The starting design was a 66-residue minibinder modelled against a phosphopantetheine attachment site family protein from Mycobacteriales.

Target sequence: MDLTAVEDIILGFLAEDDGCPIDELRQELLAGGRDLPVDSLLAVEVLVRVQNATGVKLPANPDTALALRSVRGFAMAVFSRLRGTEFGSQPA

Starting design: SFYSMISLKYIAELKIWIINVREGLKPLRKAAEGGDKELLRQIKFIEFLIEGFKTKVRRAENAHRN

Backbone model:
Amino acid sequence: MDLTAVEDIILGFLAEDDGCPIDELRQELLAGGRDLPVDSLLAVEVLVRVQNATGVKLPANPDTALALRSVRGFAMAVFSRLRGTEFGSQPA
Amino acid sequence: SFYSMISLKYIAELKIWIINVREGLKPLRKAAEGGDKELLRQIKFIEFLIEGFKTKVRRAENAHRN
Repeated sequence: MDLTAVEDIILGFLAEDDGCPIDELRQELLAGGRDLPVDSLLAVEVLVRVQNATGVKLPANPDTALALRSVRGFAMAVFSRLRGTEFGSQPA
Repeated sequence: SFYSMISLKYIAELKIWIINVREGLKPLRKAAEGGDKELLRQIKFIEFLIEGFKTKVRRAENAHRN
């Protein structure tokens, strides 16, 4: 699973809730660099759903919380965990 | 249904998330005492997410009780 696939998962969940076409959300949230929706309940819901869909569990800290400000930042946090799990290299 | 089947373990995990993120906010709040606008925006966003987690916990607890 690559970064683009993670971004698409996030956008898909957002589009599902908004009823907005995913291409429109992609333009606004990736190309425009805008924050994720202001609804805090939606942001939490997407976090939980993305963790379930990817099998990644993000740490509960301010860095993870800040990553949720954008689709790219969120996807990068998830993707970095997927890469770390694949390599198993952290405890050197 | 939506939240009615959320397990007690899931609720506990959300509560732990809230505690850990709040602990991490303390150094950020201290760094922002000088009026750093970007840090203040970051803190505001983190507080926004904490409120979402709290709401999800409240809804899950209510659904689990009934």

The binder laid two helices across the target. On helix 1, Y10 rested against target V48, while W17, N20, V21 and L28 followed the target's A60 to A65 stretch. On helix 2, Q42, F45, I46 and L49 covered the target's helical surface from P62 to R69, F48 and G52 met target S40, and F53, T55 and K56 lay over target L41 and V44. Salt bridges flanked this largely nonpolar interface, joining binder E38 to target R69 and binder K56 to target E45.

All structures and binding outcomes here are computational estimates, and none has been measured.

## Candidate 1: position 48

F48→N, on helix 2, left predicted binding essentially unchanged. The phenylalanine had leaned on target V38 and S40, whereas the asparagine made a backbone hydrogen bond to target S40. An aromatic ring therefore seemed dispensable beside this partly polar patch. The starting design remained the current lead.

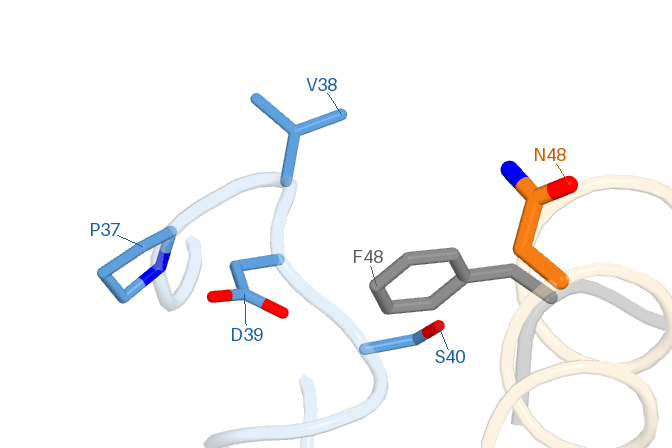
Binder F48→N beside target P37, V38, D39 and S40, with the old side chain gray, the new one orange and target residues blue. Only one of the repeated predictions is pictured each time, with dashes for its possible hydrogen bonds; a bond that most other predictions lack is treated as absent in the text.

## Candidate 2: positions 17 and 45

With W17→Y and F45→W, the design ranked far worse. Binder W17 had covered target A60 and A65, and F45 had lain against target L68 and R69, but the variant could not be placed reliably. Ring size and shape may matter more than aromatic character alone, although neither mutation was tested separately.

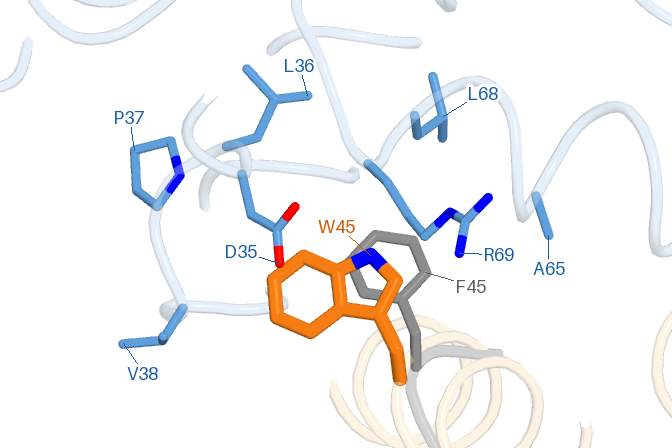
Binder F45→W, overlaid on the earlier pose, near target V38, A65, L68 and R69.

## Candidate 3: position 16

Computed binding went up with I16→Q on helix 1. Neither side chain made a lasting contact with the target, though far away on helix 2, binder R59 gained packing against target L41. Glutamine may suit a position outside the interface better than a hydrophobic isoleucine, but the local contacts did not explain the gain. This candidate became the current lead, carrying Q16 forward.

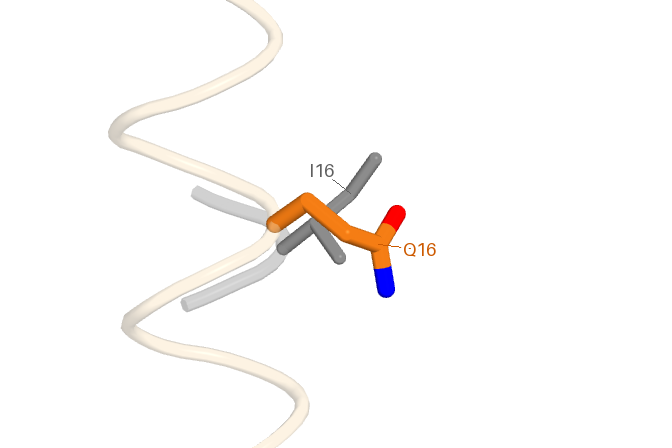
Binder I16→Q, with no target residue near enough to be drawn.

## Candidate 4: position 13

E13→I sharply reduced predicted binding. The helix 1 glutamate had only grazed target K57, yet the isoleucine variant had no dependable binding position. An acid near that lysine may have supplied an attraction that a hydrocarbon could not, though so light a contact hardly accounted for the size of the loss.

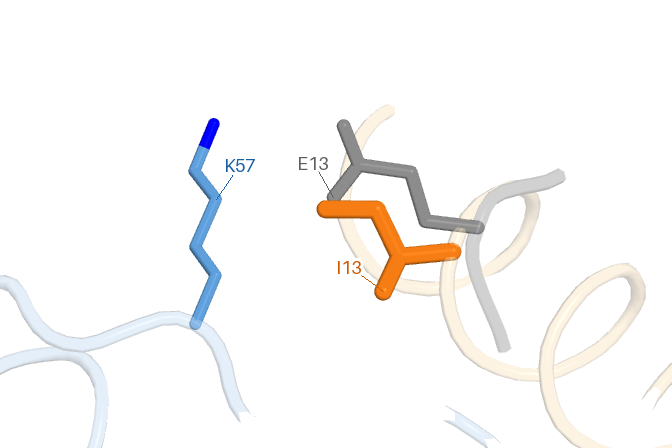
Binder E13→I next to target K57.

## Candidate 5: position 52

The G52→N candidate ranked worse than the current lead. Glycine had used its backbone to hydrogen-bond to target S40; asparagine bonded to that serine's backbone and also touched target L41. Binder F2 and W17 picked up target E45 and L47, respectively, but F45 lost target L68 and F48 lost target V38 and D39. Adding a side chain where helix 2 approached so closely probably disturbed the seating of the neighboring turns.

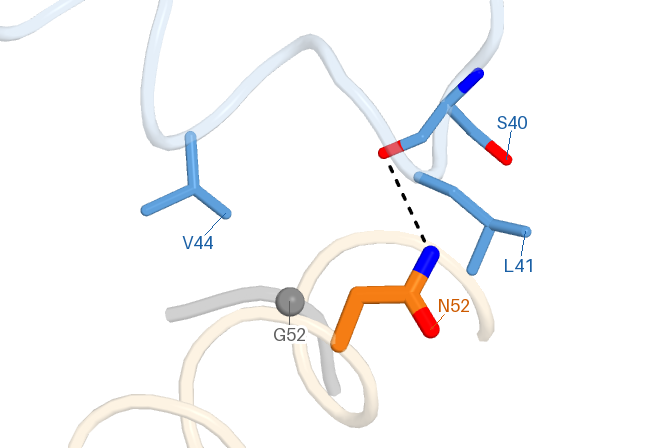
Binder G52→N with target S40, L41 and V44.

## Candidate 6: positions 42 and 48

Pairing Q42→L with F48→D sent computed binding down steeply. The leucine kept glutamine's contact with target L66 and added target R69. The aspartate exchanged packing on target V38, D39 and S40 for a backbone hydrogen bond to the serine. Meanwhile, binder E38 lost its salt bridge to target R69, G52 its bond to target S40, and R59 its contact with target L41. Repulsion between the new acid and target D39 was a plausible cause, as was interference by the leucine around target R69.

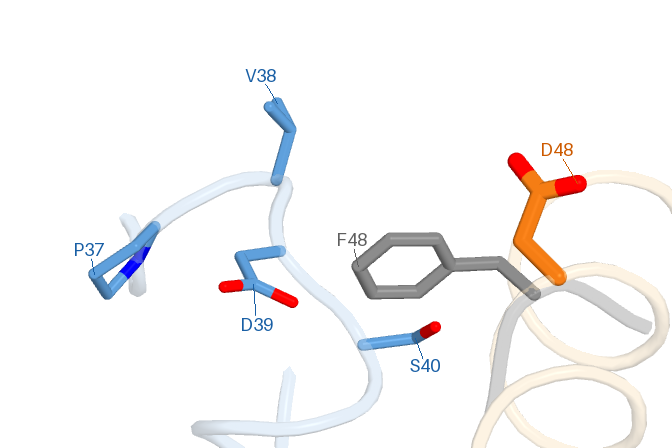
Binder F48→D beside target P37 through S40.

## Candidate 7: position 49

L49→R ranked far below the current lead. Leucine had sat against target A65 and L68 near the middle of the interface, and with arginine the binder's placement became uncertain. This nonpolar patch probably offered little compensation for stripping water from a long, charged side chain.

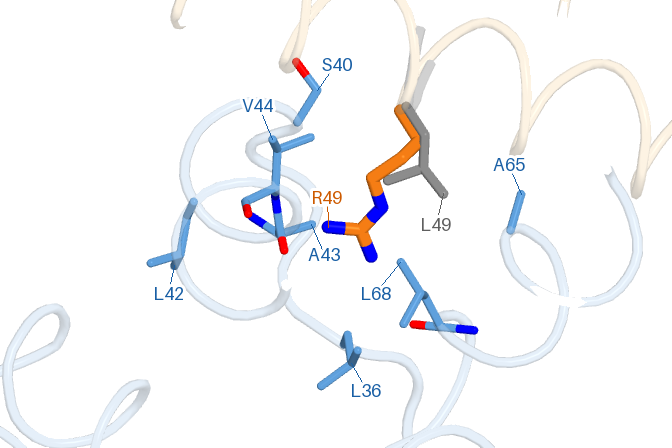
Binder L49→R, overlaid on the earlier pose, among target S40, A43, V44, A65 and L68.

## Candidate 8: position 49 again

Predicted binding was reduced by L49→Y. Where leucine had touched target A65 and L68, tyrosine reached target D39, S40, A43, L68 and R69 and hydrogen-bonded to the backbones of target V38 and L68. Binder F2, M5 and L14 also gained contacts. However, the salt bridge from binder E38 to target R69 disappeared, as did the packing of F45 on target L68 and I46 on target A65. The larger side chain appeared to make its contacts at its neighbors' expense, and leucine was kept.

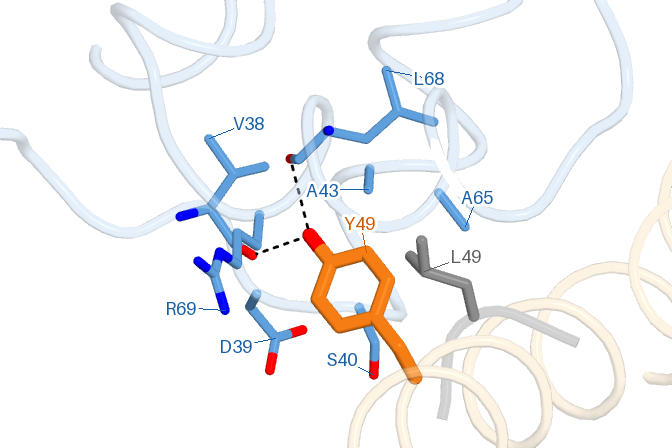
Binder L49→Y among target V38, D39, S40, A43, A65, L68 and R69.

## Candidate 9: position 59

R59→M made no appreciable difference to computed binding. Both side chains lay against target L41, suggesting that this helix 2 contact relied on arginine's hydrocarbon stem, which methionine can mimic, more than on its charge. The current lead retained R59.

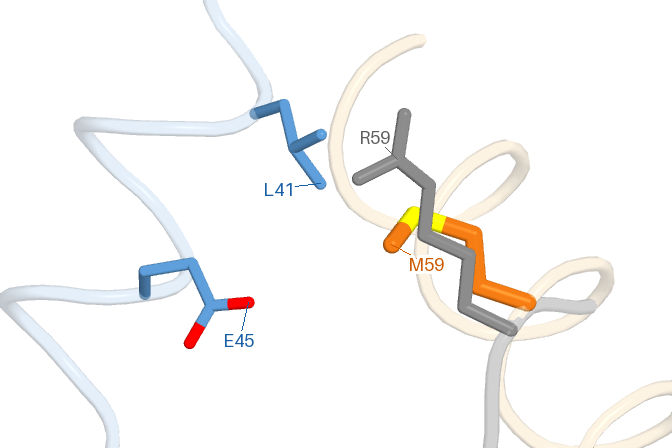
Binder R59→M near target L41 and E45.

## Candidate 10: positions 21 and 55

Together, V21→F and T55→V ranked worse. Phenylalanine kept position 21's contacts with target A60 and N61 and added target A65, while the new valine touched target L41 as threonine had. Binder W17 left target A65 for target L47, L58 and P59; I46 lost target L66, and L49 lost target L68. The bulky ring may have crowded the area around target A65, but a cost from removing the threonine hydroxyl could not be excluded.

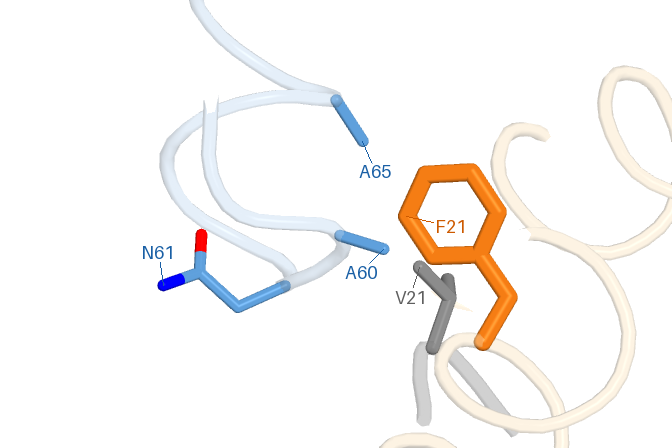
Binder V21→F with target A60, N61 and A65.

## Candidate 11: positions 45 and 56

F45→A and K56→I brought a large drop in predicted binding. Binder F45 had packed against target L68 and R69, and K56 against target L41, V44 and E45. No trustworthy arrangement emerged for the variant. Alanine removed a broad packing surface, and isoleucine removed a positive charge beside a target acid, so either or both could have been responsible.

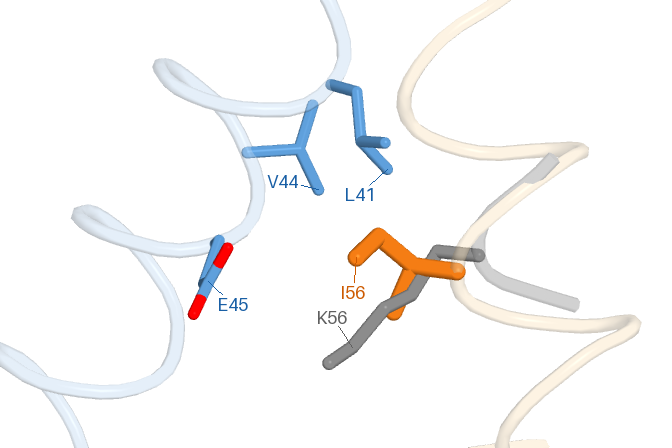
Binder K56→I with target L41, V44 and E45.

## Candidate 12: positions 10 and 21

Y10→E and V21→L, both on helix 1, improved predicted binding. Tyrosine's packing on target V48 gave way to a glutamate that only brushed target N52. At binder position 21, contacts shifted from target A60 and N61 to target N61, P62 and A65. Binder W17 additionally reached target L47, P59 and T64, although I46 lost target A65.

Leucine, longer than valine and more favorable in a helix, may have settled helix 1 more snugly against this loop and the adjoining helix, but the gain could only be assigned to the pair. Both mutations joined Q16 in the current lead.

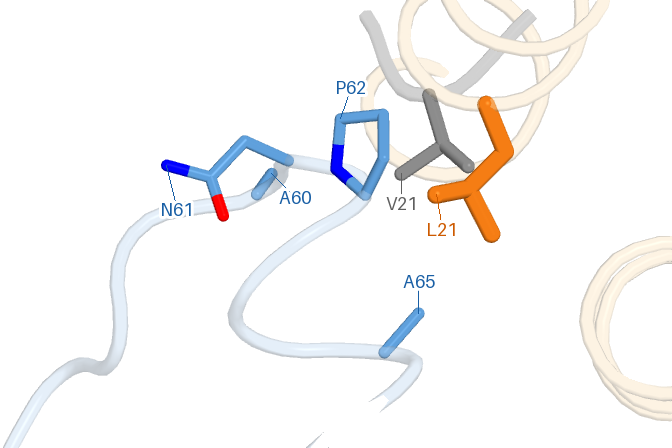
Binder V21→L with target A60, N61, P62 and A65.

## Candidate 13: positions 48 and 59

With F48→H and R59→K, the ranking held about steady. Histidine gave up phenylalanine's packing on target V38 and D39 but stayed against target S40 and hydrogen-bonded to it. Lysine, like arginine, touched target L41. Binder E10 gained a hydrogen bond to target N52, while L49 lost target L68 and K56 lost target V48. The polar gains may have offset the lost packing, and neither mutation was carried forward.

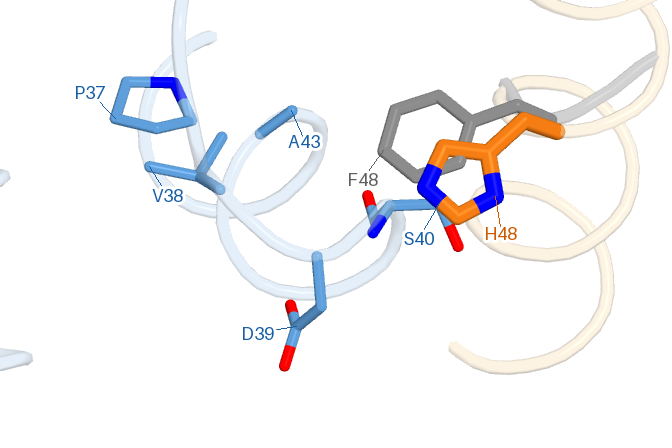
Binder F48→H beside target P37 through S40 and A43.

## Candidate 14: position 24

After G24→I, computed binding went down. The helix 1 glycine had scarcely reached target P62, and isoleucine packed against both target N61 and P62. Yet binder L21 lost target P62 and A65, and F45 also lost target A65. The branched side chain seemed to compete for space with L21, a turn away.

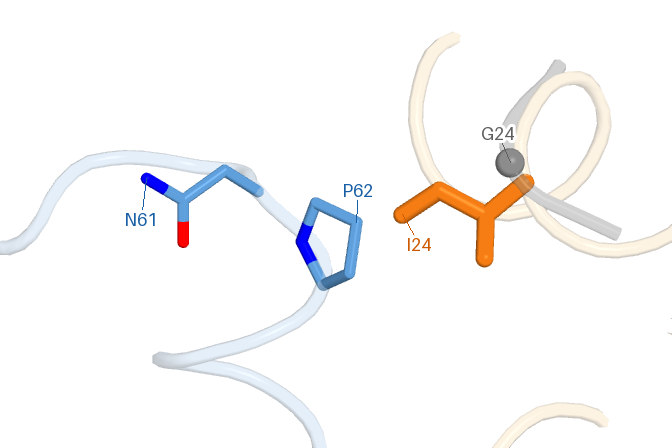
Binder G24→I next to target N61 and P62.

## Candidate 15: positions 13 and 46

The combination of E13→W and I46→H ranked worse. In the current lead, binder E13 formed a salt bridge with target K57; tryptophan replaced it with packing on target L47, Q51 and K57. Binder I46 had covered target P62 and L66, whereas histidine only skimmed the proline. Binder F48 gained target A43, but W17 lost target P59 and L21 lost target P62 and A65. The missing charge pair and the thinner nonpolar packing were both credible causes.

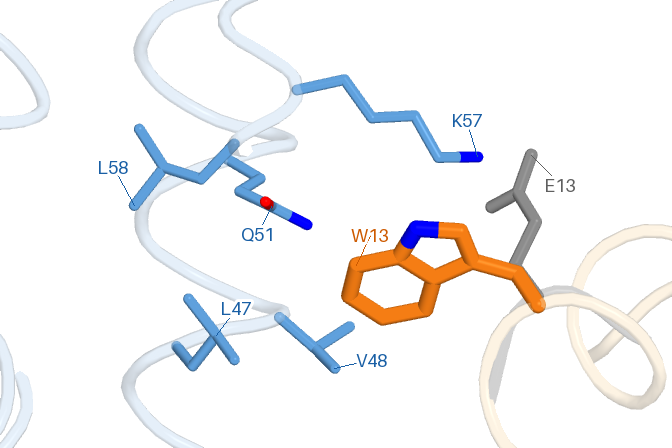
Binder E13→W among target L47, V48, Q51, K57 and L58.

## Candidate 16: positions 2 and 48

F2→H and F48→V left predicted binding about the same. In the binder's N-terminal loop, F2 had touched target L42 and E45, while histidine found no steady partner. The valine made a backbone hydrogen bond to target S40 in place of the ring's packing on target V38 through S40. Binder F45 also lost target A65, and L49 lost target L68. Neither replaced ring appeared essential, but the current lead stayed as it was.

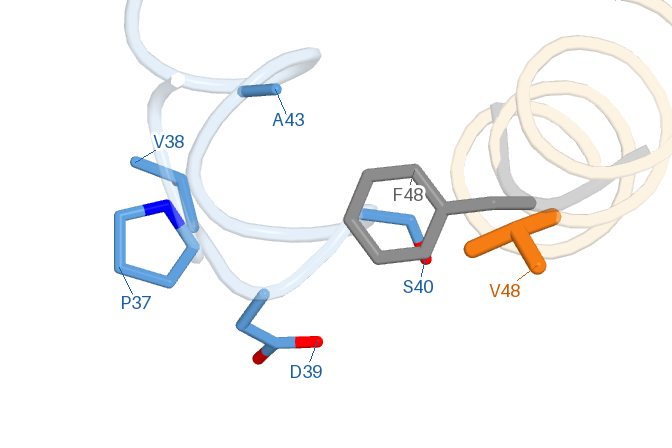
Binder F48→V beside target P37 through S40 and A43.

## Candidate 17: positions 52 and 53

G52→A with F53→R greatly lowered computed binding. The glycine backbone had bonded to target S40, and F53 had covered target V44 and L47; the variant yielded no reliable model of the complex. Even a methyl group might have crowded the close approach at binder position 52, and arginine brought charge to a hydrophobic patch. Their effects could not be separated.

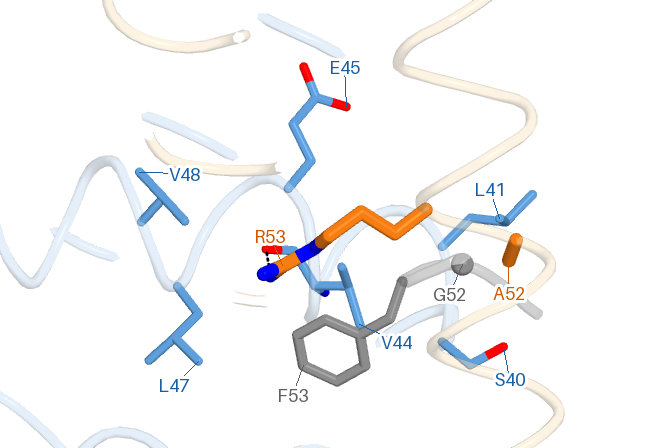
Binder G52→A and F53→R with target S40, L41, V44, E45, L47 and V48.

## Candidate 18: positions 45 and 53

The candidate carrying F45→E and F53→Y ranked far worse. Binder F45 had rested on target A65, L68 and R69, and F53 on target V44 and L47. How the variant would sit was unresolved. Although glutamate could in principle pair with target R69, it probably could not replace the ring's packing, and tyrosine's hydroxyl may have been a further burden against nonpolar side chains.

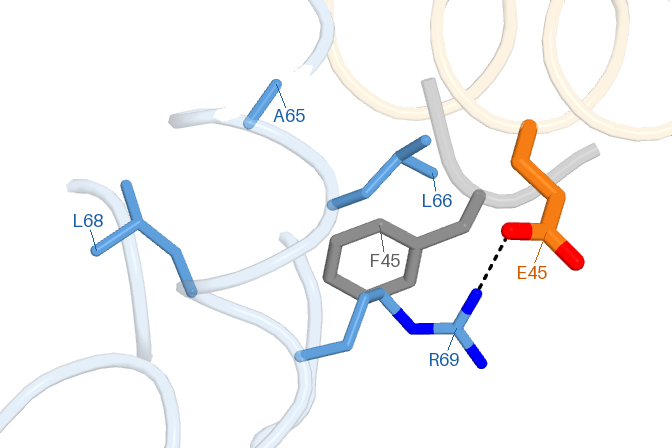
Binder F45→E with target A65, L66, L68 and R69.

## What the predictions favor

The best design overall was candidate 12, which carried Y10→E, I16→Q and V21→L. It ranked far better than the start, and its interface was predicted with confidence.

Final design: SFYSMISLKEIAELKQWIINLREGLKPLRKAAEGGDKELLRQIKFIEFLIEGFKTKVRRAENAHRN

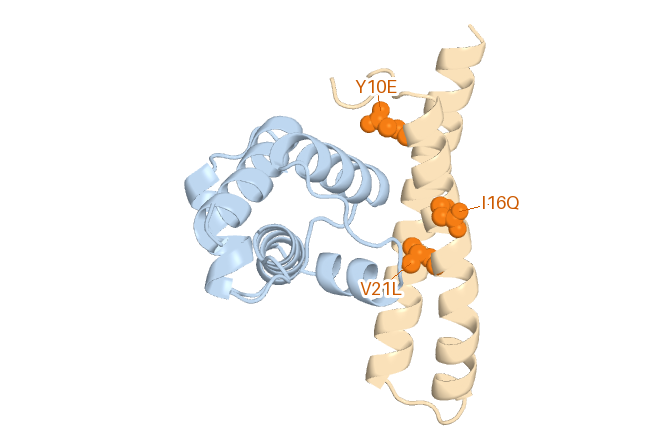
The final complex, with the target pale blue, the binder pale orange and side chains that differ from the start shown as orange spheres.

The predictions favored a closely fitted hydrophobic face. Binder W17 and L21 covered the target's P59 to A65 stretch, F45, I46 and L49 covered target P62 to R69, and F53 met target V44 and L47. This pointed to aromatic side chains at binder positions 17, 45 and 53 and medium aliphatic ones at 21, 46 and 49, although only position 49 was tested alone. Glycine was preferred at binder positions 24 and 52, where added side chains made new contacts while neighbors lost theirs.

Around that face, the favored design paired charges: binder E13 with target K57, E38 with target R69, and K56 with target E45. Polar Q16 was preferred to isoleucine away from the interface, whereas E10 was supported only together with L21. Binder positions 2, 48 and 59 each accepted at least one replacement with little change in predicted binding.

The predictions argued against charge or extra bulk at binder position 49, filling the space at either glycine, and replacing E13 with a hydrophobic residue. Less directly, paired mutations warned against charge at binder positions 45 and 53, a large ring at 21, and an acid at 48 beside target D39.